Side-chain swaps in a minibinder against C-factor

The target is C-factor from leotiomyceta, and the sequence used here may be just one domain of the protein.

Target sequence: MPGSTLATKTVLIVGANRGMGLAFAQQYAQRGWVVHGTFRKESRGEAAELLKLDCPTYELDFVDEDSINAASKAFGSQPLDLLINCAAGGNGPDKMEDTTAEELTRNLRVTTVNAVITNISSNAGSISDNDSDGNLSYRVAKAALNMVSVSTARELAPEGIACIALHPGWVKTKMSGFTGHMGPDEAVTRMLKVLDGIGMSKTGRFFHRDGQELAW

The starting design is a 72-residue minibinder with three helices.

Starting sequence: SAERERLPREFEQLLREMKAFKERRGLPIPGSFDPPRLLEDMRQSKDLDELRRAVAILRAALEKMEAIAARN

Folding the sequences together gives this model.
């Protein structure tokens, strides 16, 4: 993109082993970013494509505080420009992982002004516009993610770190049973354009993959 | 059952607490903040496990939001 002479940018993608997370990892790698990816321990068998990128990877599960601390310690003080939380939405009774991305972010403490945290959410999580798409616990989990995203944006604003929620649309993934309108690669391509324009002026907001601001 | 009647009421109380939290902290409130669709779905659900999960998730989210704010 810009011919800035250009500090190499770094992205950490939580849930990078398949679907949109893998597409993010592949596309940012193609852009020359330094890519780091995570997957849950039980998902190692689905991580082959991520591992082919020859990028640093971490086993991370947001319900396992030790795994969060270990990943944070292993990442250390490296610069981080973008954190993308693609962790699967919580459909289980103990699914808090969507709401603990804030803890990982705090532990990673970025050194780069205008760093961005992006939580992959869903319009199903809009409290003000919630309808009957998806099951009830999924809708509540995504609403919770949206609320934590706003709280995180408020907390990190003094540090110059933006935090947004991003709706990828109805995408053909394992979560959707491969019934969506669009493949993960195209959805991610569109979301990269949105992310290119995100900074502090847009912190605490909720966007569609095509750039429109959505109601919370 | 008593639990099926109680869980939607608990969910509604958590939503009220969340709204009050957002107002106290000056967090952005969406242009149209209207949870009645979620409440109606909670009241009409016959899936007790879904009701339990929904309440647990919302409670944990409110607790996380409060923890985030308490660091200030």
């Amino acid at each position: 993109m810009p011919g800035s002479t250009l500090a190499t940018k770094t992205v950490l993608i939580v849930g990078a082993n398949r679907g949109m997370g893998l597409a993010f990892a592949q596309q940012y790698a193609q852009r020359g970013w330094v890519v780091h990816g995570t997957f849950r321990k039980e998902s190692r068998g689905e991580a082959a494509e991520l591992l082919k990128l020859d990028c640093p990877t971490y086993e991370l599960d947001f319900v396992d505080e030790d795994s969060i601390n270990a990943a944070s310690k292993a990442f250390g003080s490296q610069p981080l420009d973008l954190l993308i939380n693609c962790a699967a939405g919580g459909n289980g009774p103990d699914k808090m992982e969507d709401t603990t991305a804030e803890e990982l972010t705090r532990n990673l403490r970025v050194t780069t002004v205008n760093a961005v945290i992006t939580n992959i959410s869903s319009n199903a999580g809009s409290i003000s516009d919630n309808d009957s798409d998806g099951n009830l616990s999924y809708r509540v989990a995504k609403a919770a993610l949206n609320m934590v995203s706003v709280s995180t944006a408020r907390e990190l604003a003094p540090e110059g770190i933006a935090c947004i929620a991003l709706h990828p649309g109805w995408v053909k993934t394992k979560m959707s049973g491969f019934t969506g309108h669009m493949g993960p690669d195209e959805a991610v391509t569109r979301m990269l354009k949105v992310l290119d324009g995100i900074g502090m002026s847009k912190t605490g907001r909720f966007f569609h993959r095509d750039g429109q601001e959505l109601a919370w | 059952s008593a639990e099926r009647e109680r869980l939607p009421r608990e969910f509604e109380q958590l939503l009220r607490e969340m709204k009050a939290f957002k107002e106290r902290r000056g967090l952005p409130i969406p242009g149209s903040f209207d949870p009645p669709r979620l409440l109606e779905d909670m009241r009409q659900s016959k899936d007790l496990d879904e009701l339990r999960r929904a309440v647990a998730i919302l409670r944990a989210a409110l607790e996380k939001m409060e923890a985030i704010a308490a660091r200030n």

The site is mostly helical and centers on target residues L136 to E159. It offers hydrophobic side chains (L136, V140, M147, V148, V150) among polar and charged ones (S137, R139, T152, R154, E155). The binder meets it with all three helices and the loop after helix 1.

Every structure and binding effect described here is a computed prediction, not a measurement. Each variant is compared with the parent sequence, meaning the best design up to that point.

1. G26Q with E50Y is strongly disfavored by the calculation. In the parent, binder G26 only grazes target R154, while E50, in helix 3, rests on target L136 and hydrogen bonds to S137, including its backbone. The variant has no reliable bound model. A tyrosine ring is probably a poor substitute for that carboxylate, though losing a flexible loop glycine could also contribute.

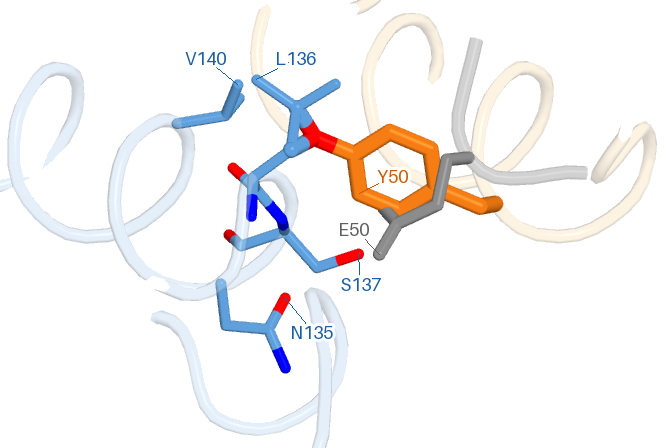
E50Y near target N135, L136, S137 and V140, with the old side chain gray, the new one orange and target residues blue. Here and below, any dashes link polar atoms that lie close in one sampled model; only those that persist from model to model count as bonds in the text.

2. R53K outperforms the parent in silico. This helix 3 side chain lies against target P93 as arginine and against S137 as lysine. The charge is unchanged, so the slimmer tip may simply fit better beside S137, although the contacts offer no firm explanation. The parent sequence now carries K53.

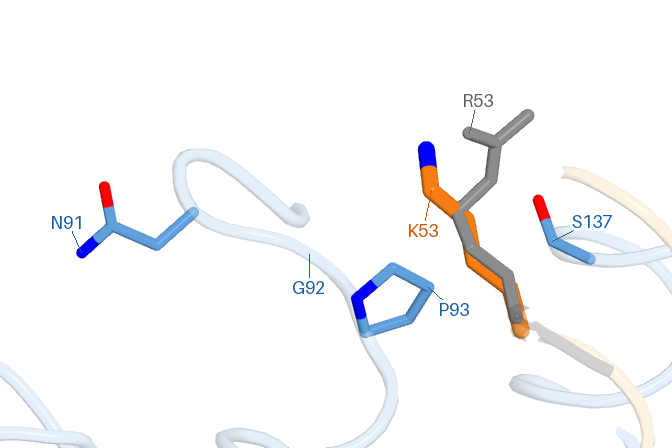
R53K with target N91, G92, P93 and S137.

3. L51E makes no appreciable difference to the calculation. Binder L51, in helix 3, only brushes target L136, and the glutamate makes no lasting contact. Elsewhere, binder A54 picks up target L136 while K64 loses V148. Position 51 seems peripheral enough to accept a charge, and the parent stays as it is.

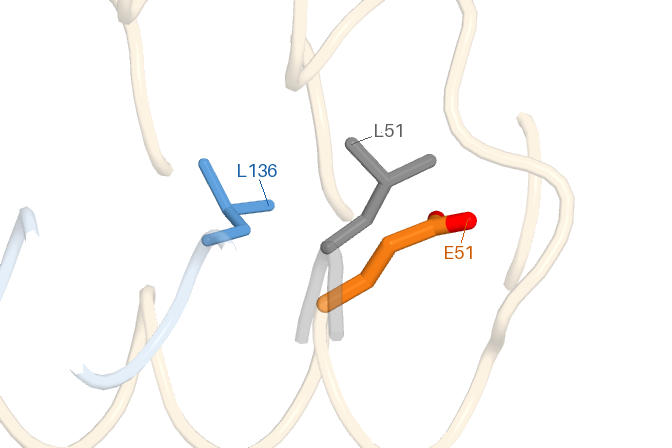
L51E beside target L136.

4. R37Q with I68R underperforms in silico. In helix 2, glutamine relieves a like-charge pairing with target R139 but gives up the packing of R37 on N130 and D131. Late in helix 3, I68 lies on target E102, S151 and E155. Arginine there forms a salt bridge with E102, but leaves S151 and approaches the positive R106. Each swap trades something away, and their effects cannot be separated.

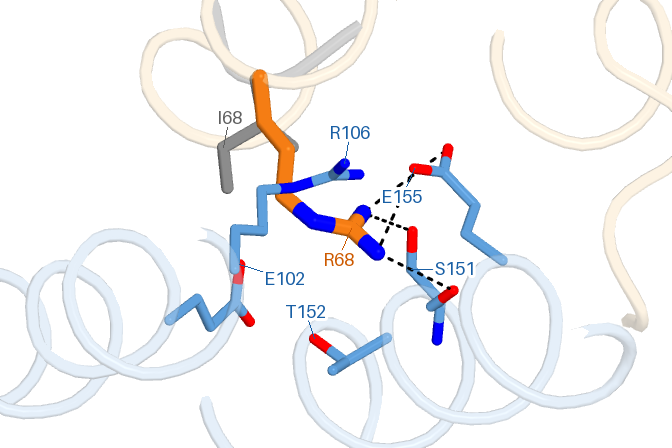
I68R with target E102, R106, S151, T152 and E155, the old binder overlaid on the new pose.

5. M65R is heavily disfavored by the calculation. Binder M65, in helix 3, sits on target M147 and V148. Arginine instead forms salt bridges with target E102 and E155, and binder R25 loses its backbone hydrogen bond to target R154. This single swap suggests that exposed ion pairs, which compete with water, do not repay the loss of hydrophobic packing here.

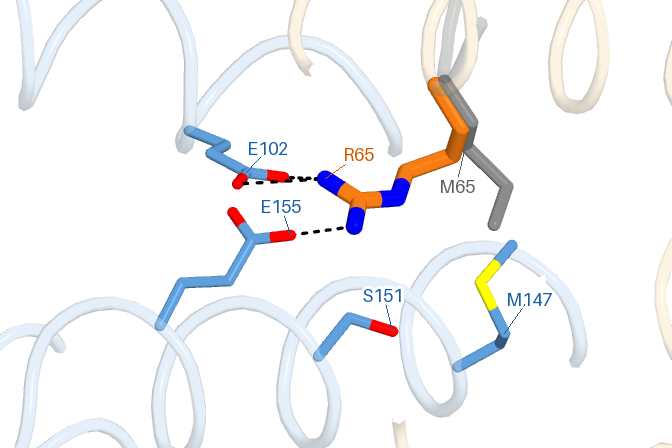
M65R with target E102, M147, S151 and E155, the old binder overlaid on the new pose.

6. Together, D34K, A54V and I68V underperform by a wide margin in silico. Binder loop position 34 has little contact as either residue. In helix 3, V54 extends the alanine's contact with target V140 to L136 and S137, while the shortened V68 hardly reaches E102, S151 and E155. The binder's R25 again loses target R154. Crowding at 54 and lost packing at 68 are both plausible causes.

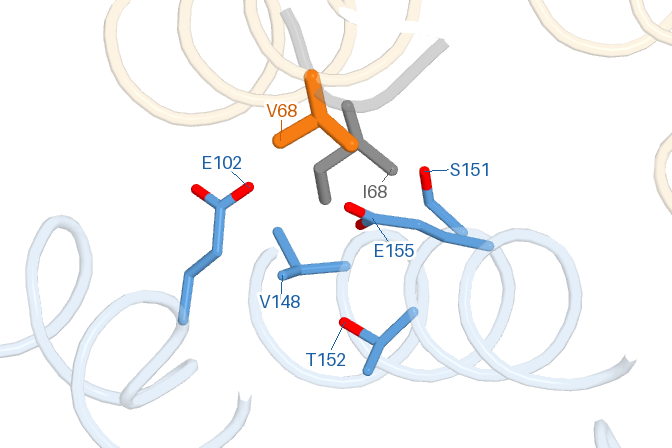
I68V with target E102, V148, S151, T152 and E155.

7. The calculation strongly disfavors E50R, L51R and I57F in combination. No dependable complex is predicted, so only the old contacts can guide us. Binder E50 hydrogen bonds to target S137, L51 is marginal, and I57 nestles against P93, S137, V140 and A141. Arginine cannot accept hydrogen bonds as a carboxylate does, and a rigid ring may not fit the isoleucine's space.

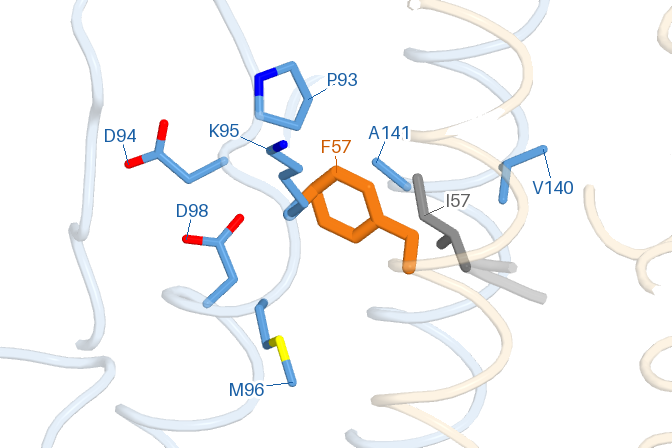
I57F with target P93, D94, K95, M96, D98, V140 and A141.

8. F33V, E50S and A54V underperform badly in silico, again without a trustworthy pose. In the parent, the binder's loop residue F33 leans on target I127, E50 bonds to S137, and A54 touches V140. Serine may be too short to replace the glutamate, while the valines remove an aromatic ring and add bulk at a close contact. Any of these could be responsible.

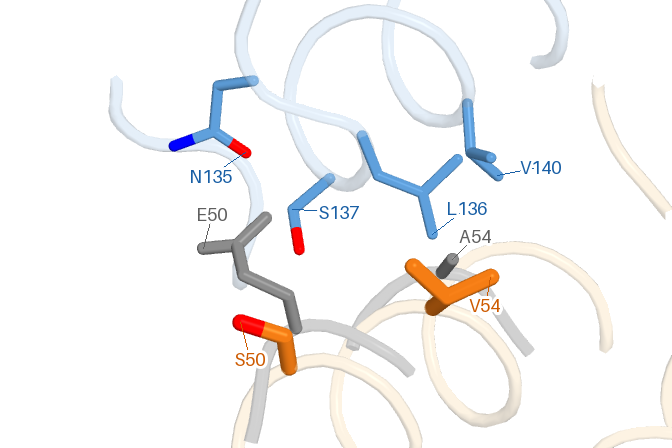
E50S and A54V with target N135, L136, S137 and V140.

9. R25Y, A54L and K64R are sharply disfavored as a set. Binder Y25, in helix 1, keeps the backbone hydrogen bond to target R154 and adds packing. R64 loses the lysine's salt bridge with target E103 and most of its contact with V148. L54 spreads over target L136, S137 and V140, while binder E50 loses its bond to the S137 backbone, hinting that bulk at 54 displaces it.

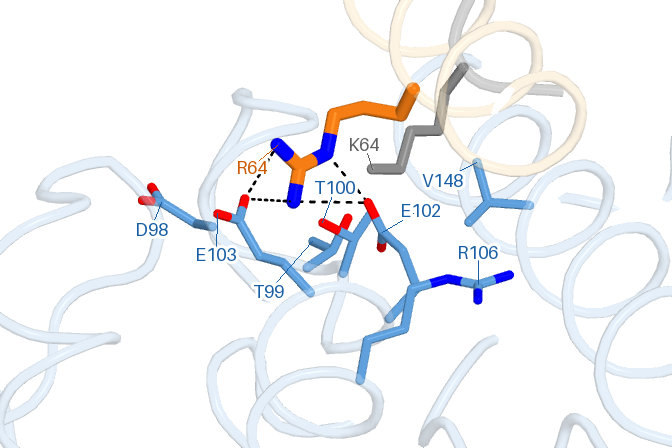
K64R with target D98, T99, T100, E102, E103, R106 and V148.

10. L38I with M65A underperforms the parent in silico. Binder position 38, in helix 2, moves from target N130 to R139. A65 still touches target M147 but no longer reaches V148. The loss is consistent with variant 5 in suggesting that 65 needs a long hydrophobic side chain, though L38I may share the cost.

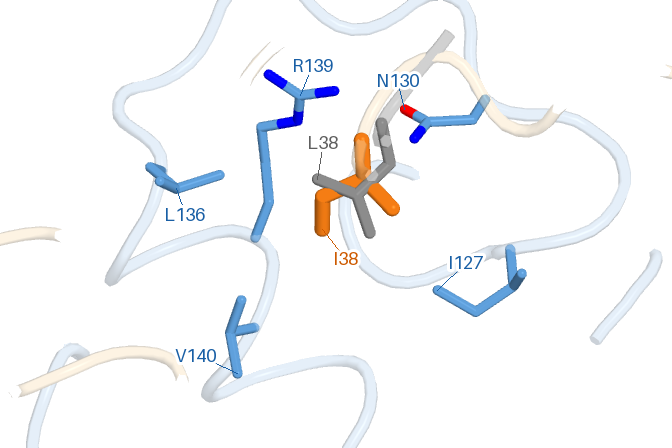
L38I with target I127, N130, L136, R139 and V140.

11. K22M, E50D and K53R are jointly favored by the calculation. Binder D50 keeps the glutamate's hydrogen bonds to target S137 and adds packing on L136 and a bond to its backbone. Position 22, in helix 1, has no persistent contact before or after, and R53 only skims target P93 and S137. The shorter carboxylate is the likeliest contributor, since undoing R53K alone would be expected to hurt, but it is not isolated. All three swaps enter the parent sequence.

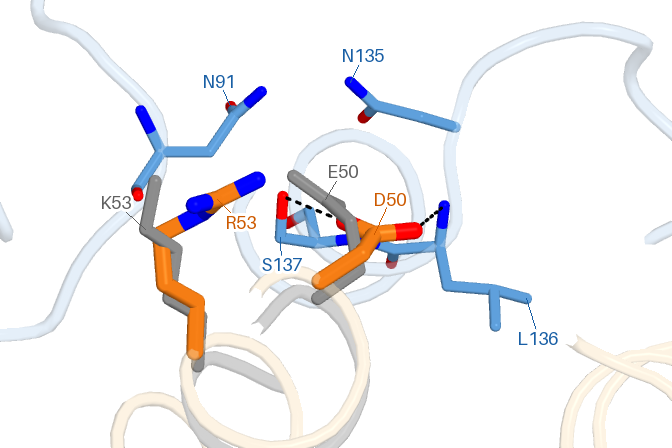
E50D and K53R with target N91, N135, L136 and S137.

12. L27R with F33W is disfavored by the calculation. In the binder's loop, L27 lies on target V150 and R154. Arginine keeps V150 and hydrogen bonds to the G204 backbone, but brings positive charge close to R154 and R205. W33 retains target I127 while exchanging M147 for S128. Charge repulsion and reduced hydrophobic contact could each explain the decline.

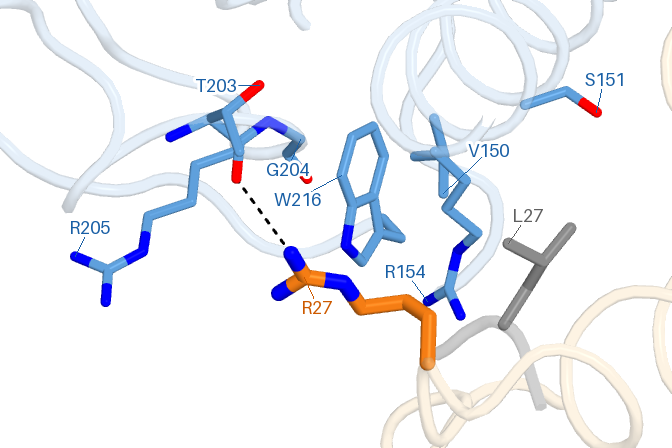
L27R with target V150, S151, R154, T203, G204, R205 and W216.

13. A54I alone underperforms severely in silico. Isoleucine touches the same target residues as alanine, L136 and V140, but binder D50 loses its packing on N135 and its hydrogen bond to the L136 backbone. The larger side chain probably props helix 3 away from the target. That reading also fits the valine and leucine in variants 6, 8 and 9.

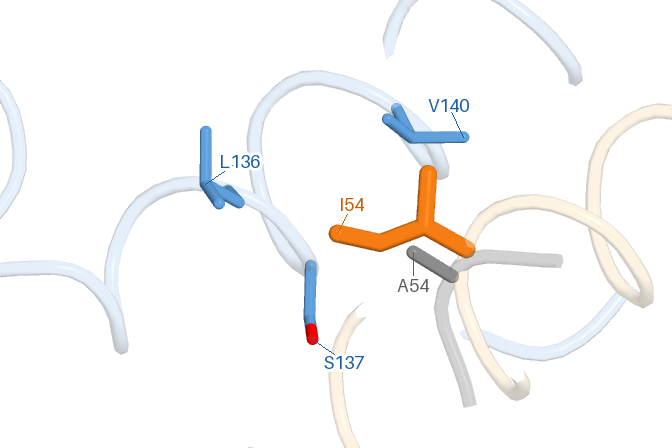
A54I against target L136, S137 and V140.

14. M22R, L27K and D41T are strongly disfavored by the calculation. Binder position 22 still has no stable contact. K27 gives up the leucine's packing on target V150 and scarcely meets R154. In helix 2, T41 touches target L136 and hydrogen bonds to R139, replacing the aspartate's salt bridge. All three make the binder more positive, which may suit a site bearing R139 and R154 poorly.

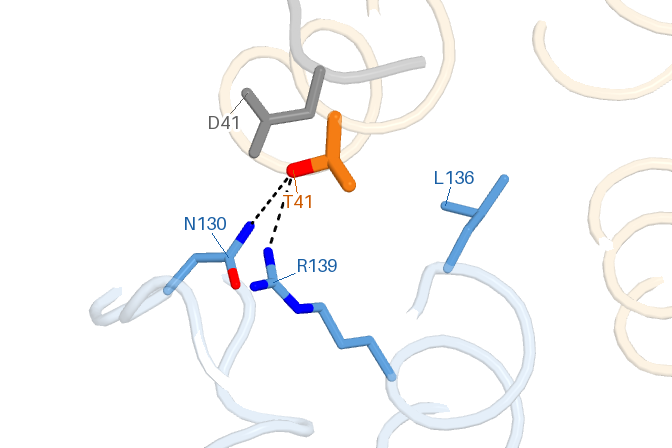
D41T with target N130, L136 and R139.

15. R53A with I68D outperforms the parent in silico. Binder position 53 has only glancing contacts either way. D68 leaves target E102, stays against E155 and gains a hydrogen bond to T152. The pose also shifts: binder F11 gains target L136 and M22 settles on M147 and V150, while P30 and F33 leave I127. The gain could come from the new bond or the repacking, and neither swap is tested alone. Both are carried forward.

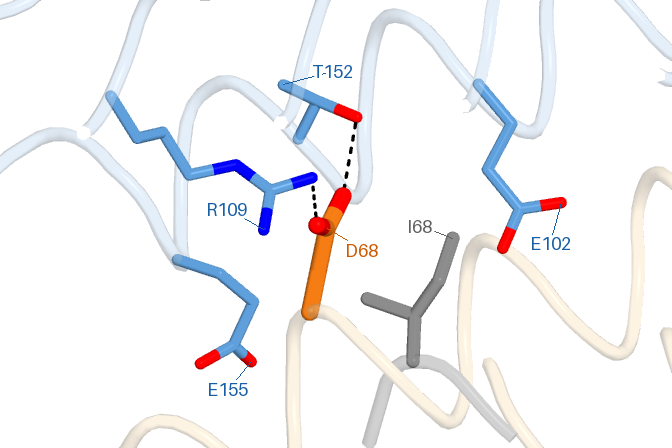
I68D with target E102, R109, T152 and E155.

16. L27V, F33W and D50H underperform markedly in silico. Binder V27 keeps target V150 but loses S151 and R154, and W33 keeps M147 but loses A143. H50 makes none of the aspartate's hydrogen bonds to target L136 and S137. The pose moves, and a new salt bridge from binder D68 to target R106 evidently does not make up for the losses.

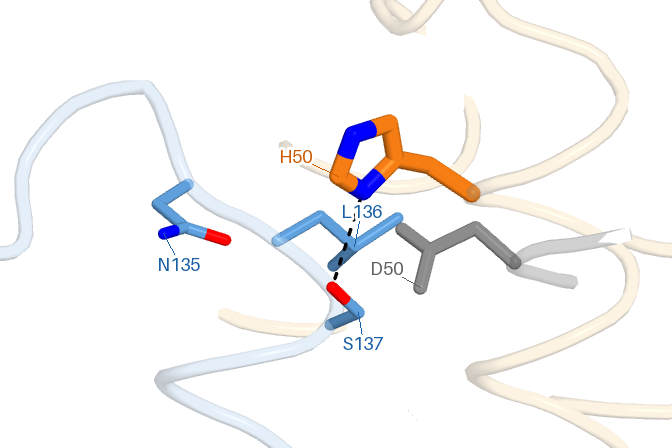
D50H with target N135, L136 and S137.

17. The calculation heavily disfavors F11I, M18V and D50S, and finds no convincing pose. In the parent, helix 1 places F11 on target L136 and V140 and M18 on M147, while D50 bonds to L136 and S137. Every swap shrinks a contacting side chain, so the likely cause is lost packing, the lost carboxylate, or both.

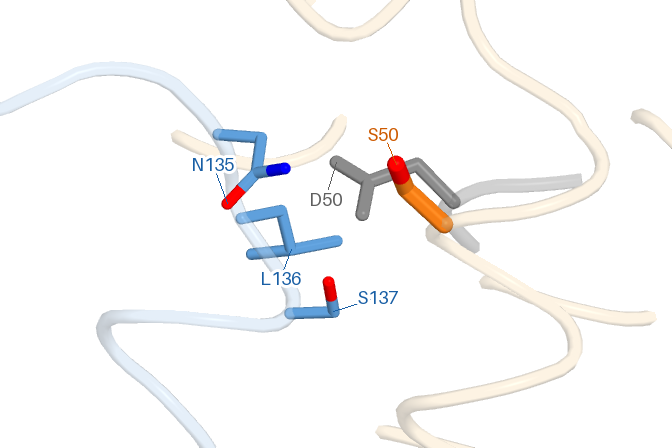
D50S with target N135, L136 and S137, the variant overlaid on the earlier design's pose.

The best design overall is variant 15, which differs from the start by K22M, E50D, R53A and I68D. It far outperforms the starting design in silico, and its interface is predicted with confidence.

Final sequence: SAERERLPREFEQLLREMKAFMERRGLPIPGSFDPPRLLEDMRQSKDLDDLRAAVAILRAALEKMEADAARN

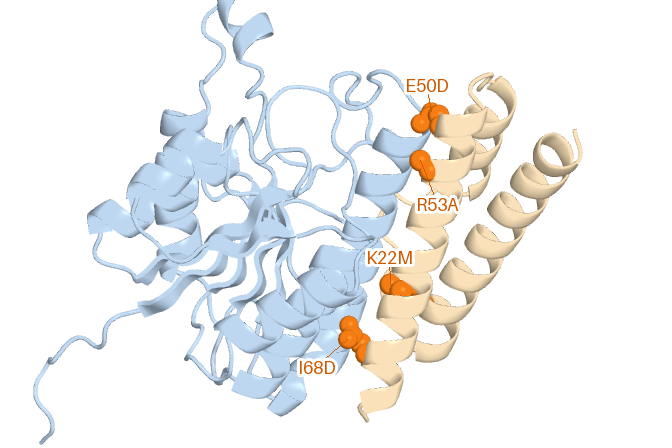
The final complex, with the target pale blue, the binder pale orange and side chains that differ from the start as orange spheres.

The predictions favor a carboxylate at binder position 50, hydrogen bonding to target S137 and the nearby backbone, with aspartate in the best design. Every variant without an acid there is strongly disfavored, although each carries other swaps too. One helical turn along, they favor a small alanine at 54, close against target L136 and V140.

Around that anchor, the favored model covers the target's hydrophobic strip with nonpolar side chains: binder F11 and I57 on V140, M18, M22 and F33 on M147, L27 on V150, and M65 on V148. Among these, only 65 is tested on its own. At the edges, binder D41 pairs with target R139, D68 hydrogen bonds to T152, and the backbone of R25 bonds to R154. Binder position 51 tolerates glutamate, and 53 does not appear to need a long side chain.

The calculations argue against added bulk at 54, positive charge at 27 beside target R154, and shrinking the hydrophobic contacts or trading them for surface salt bridges.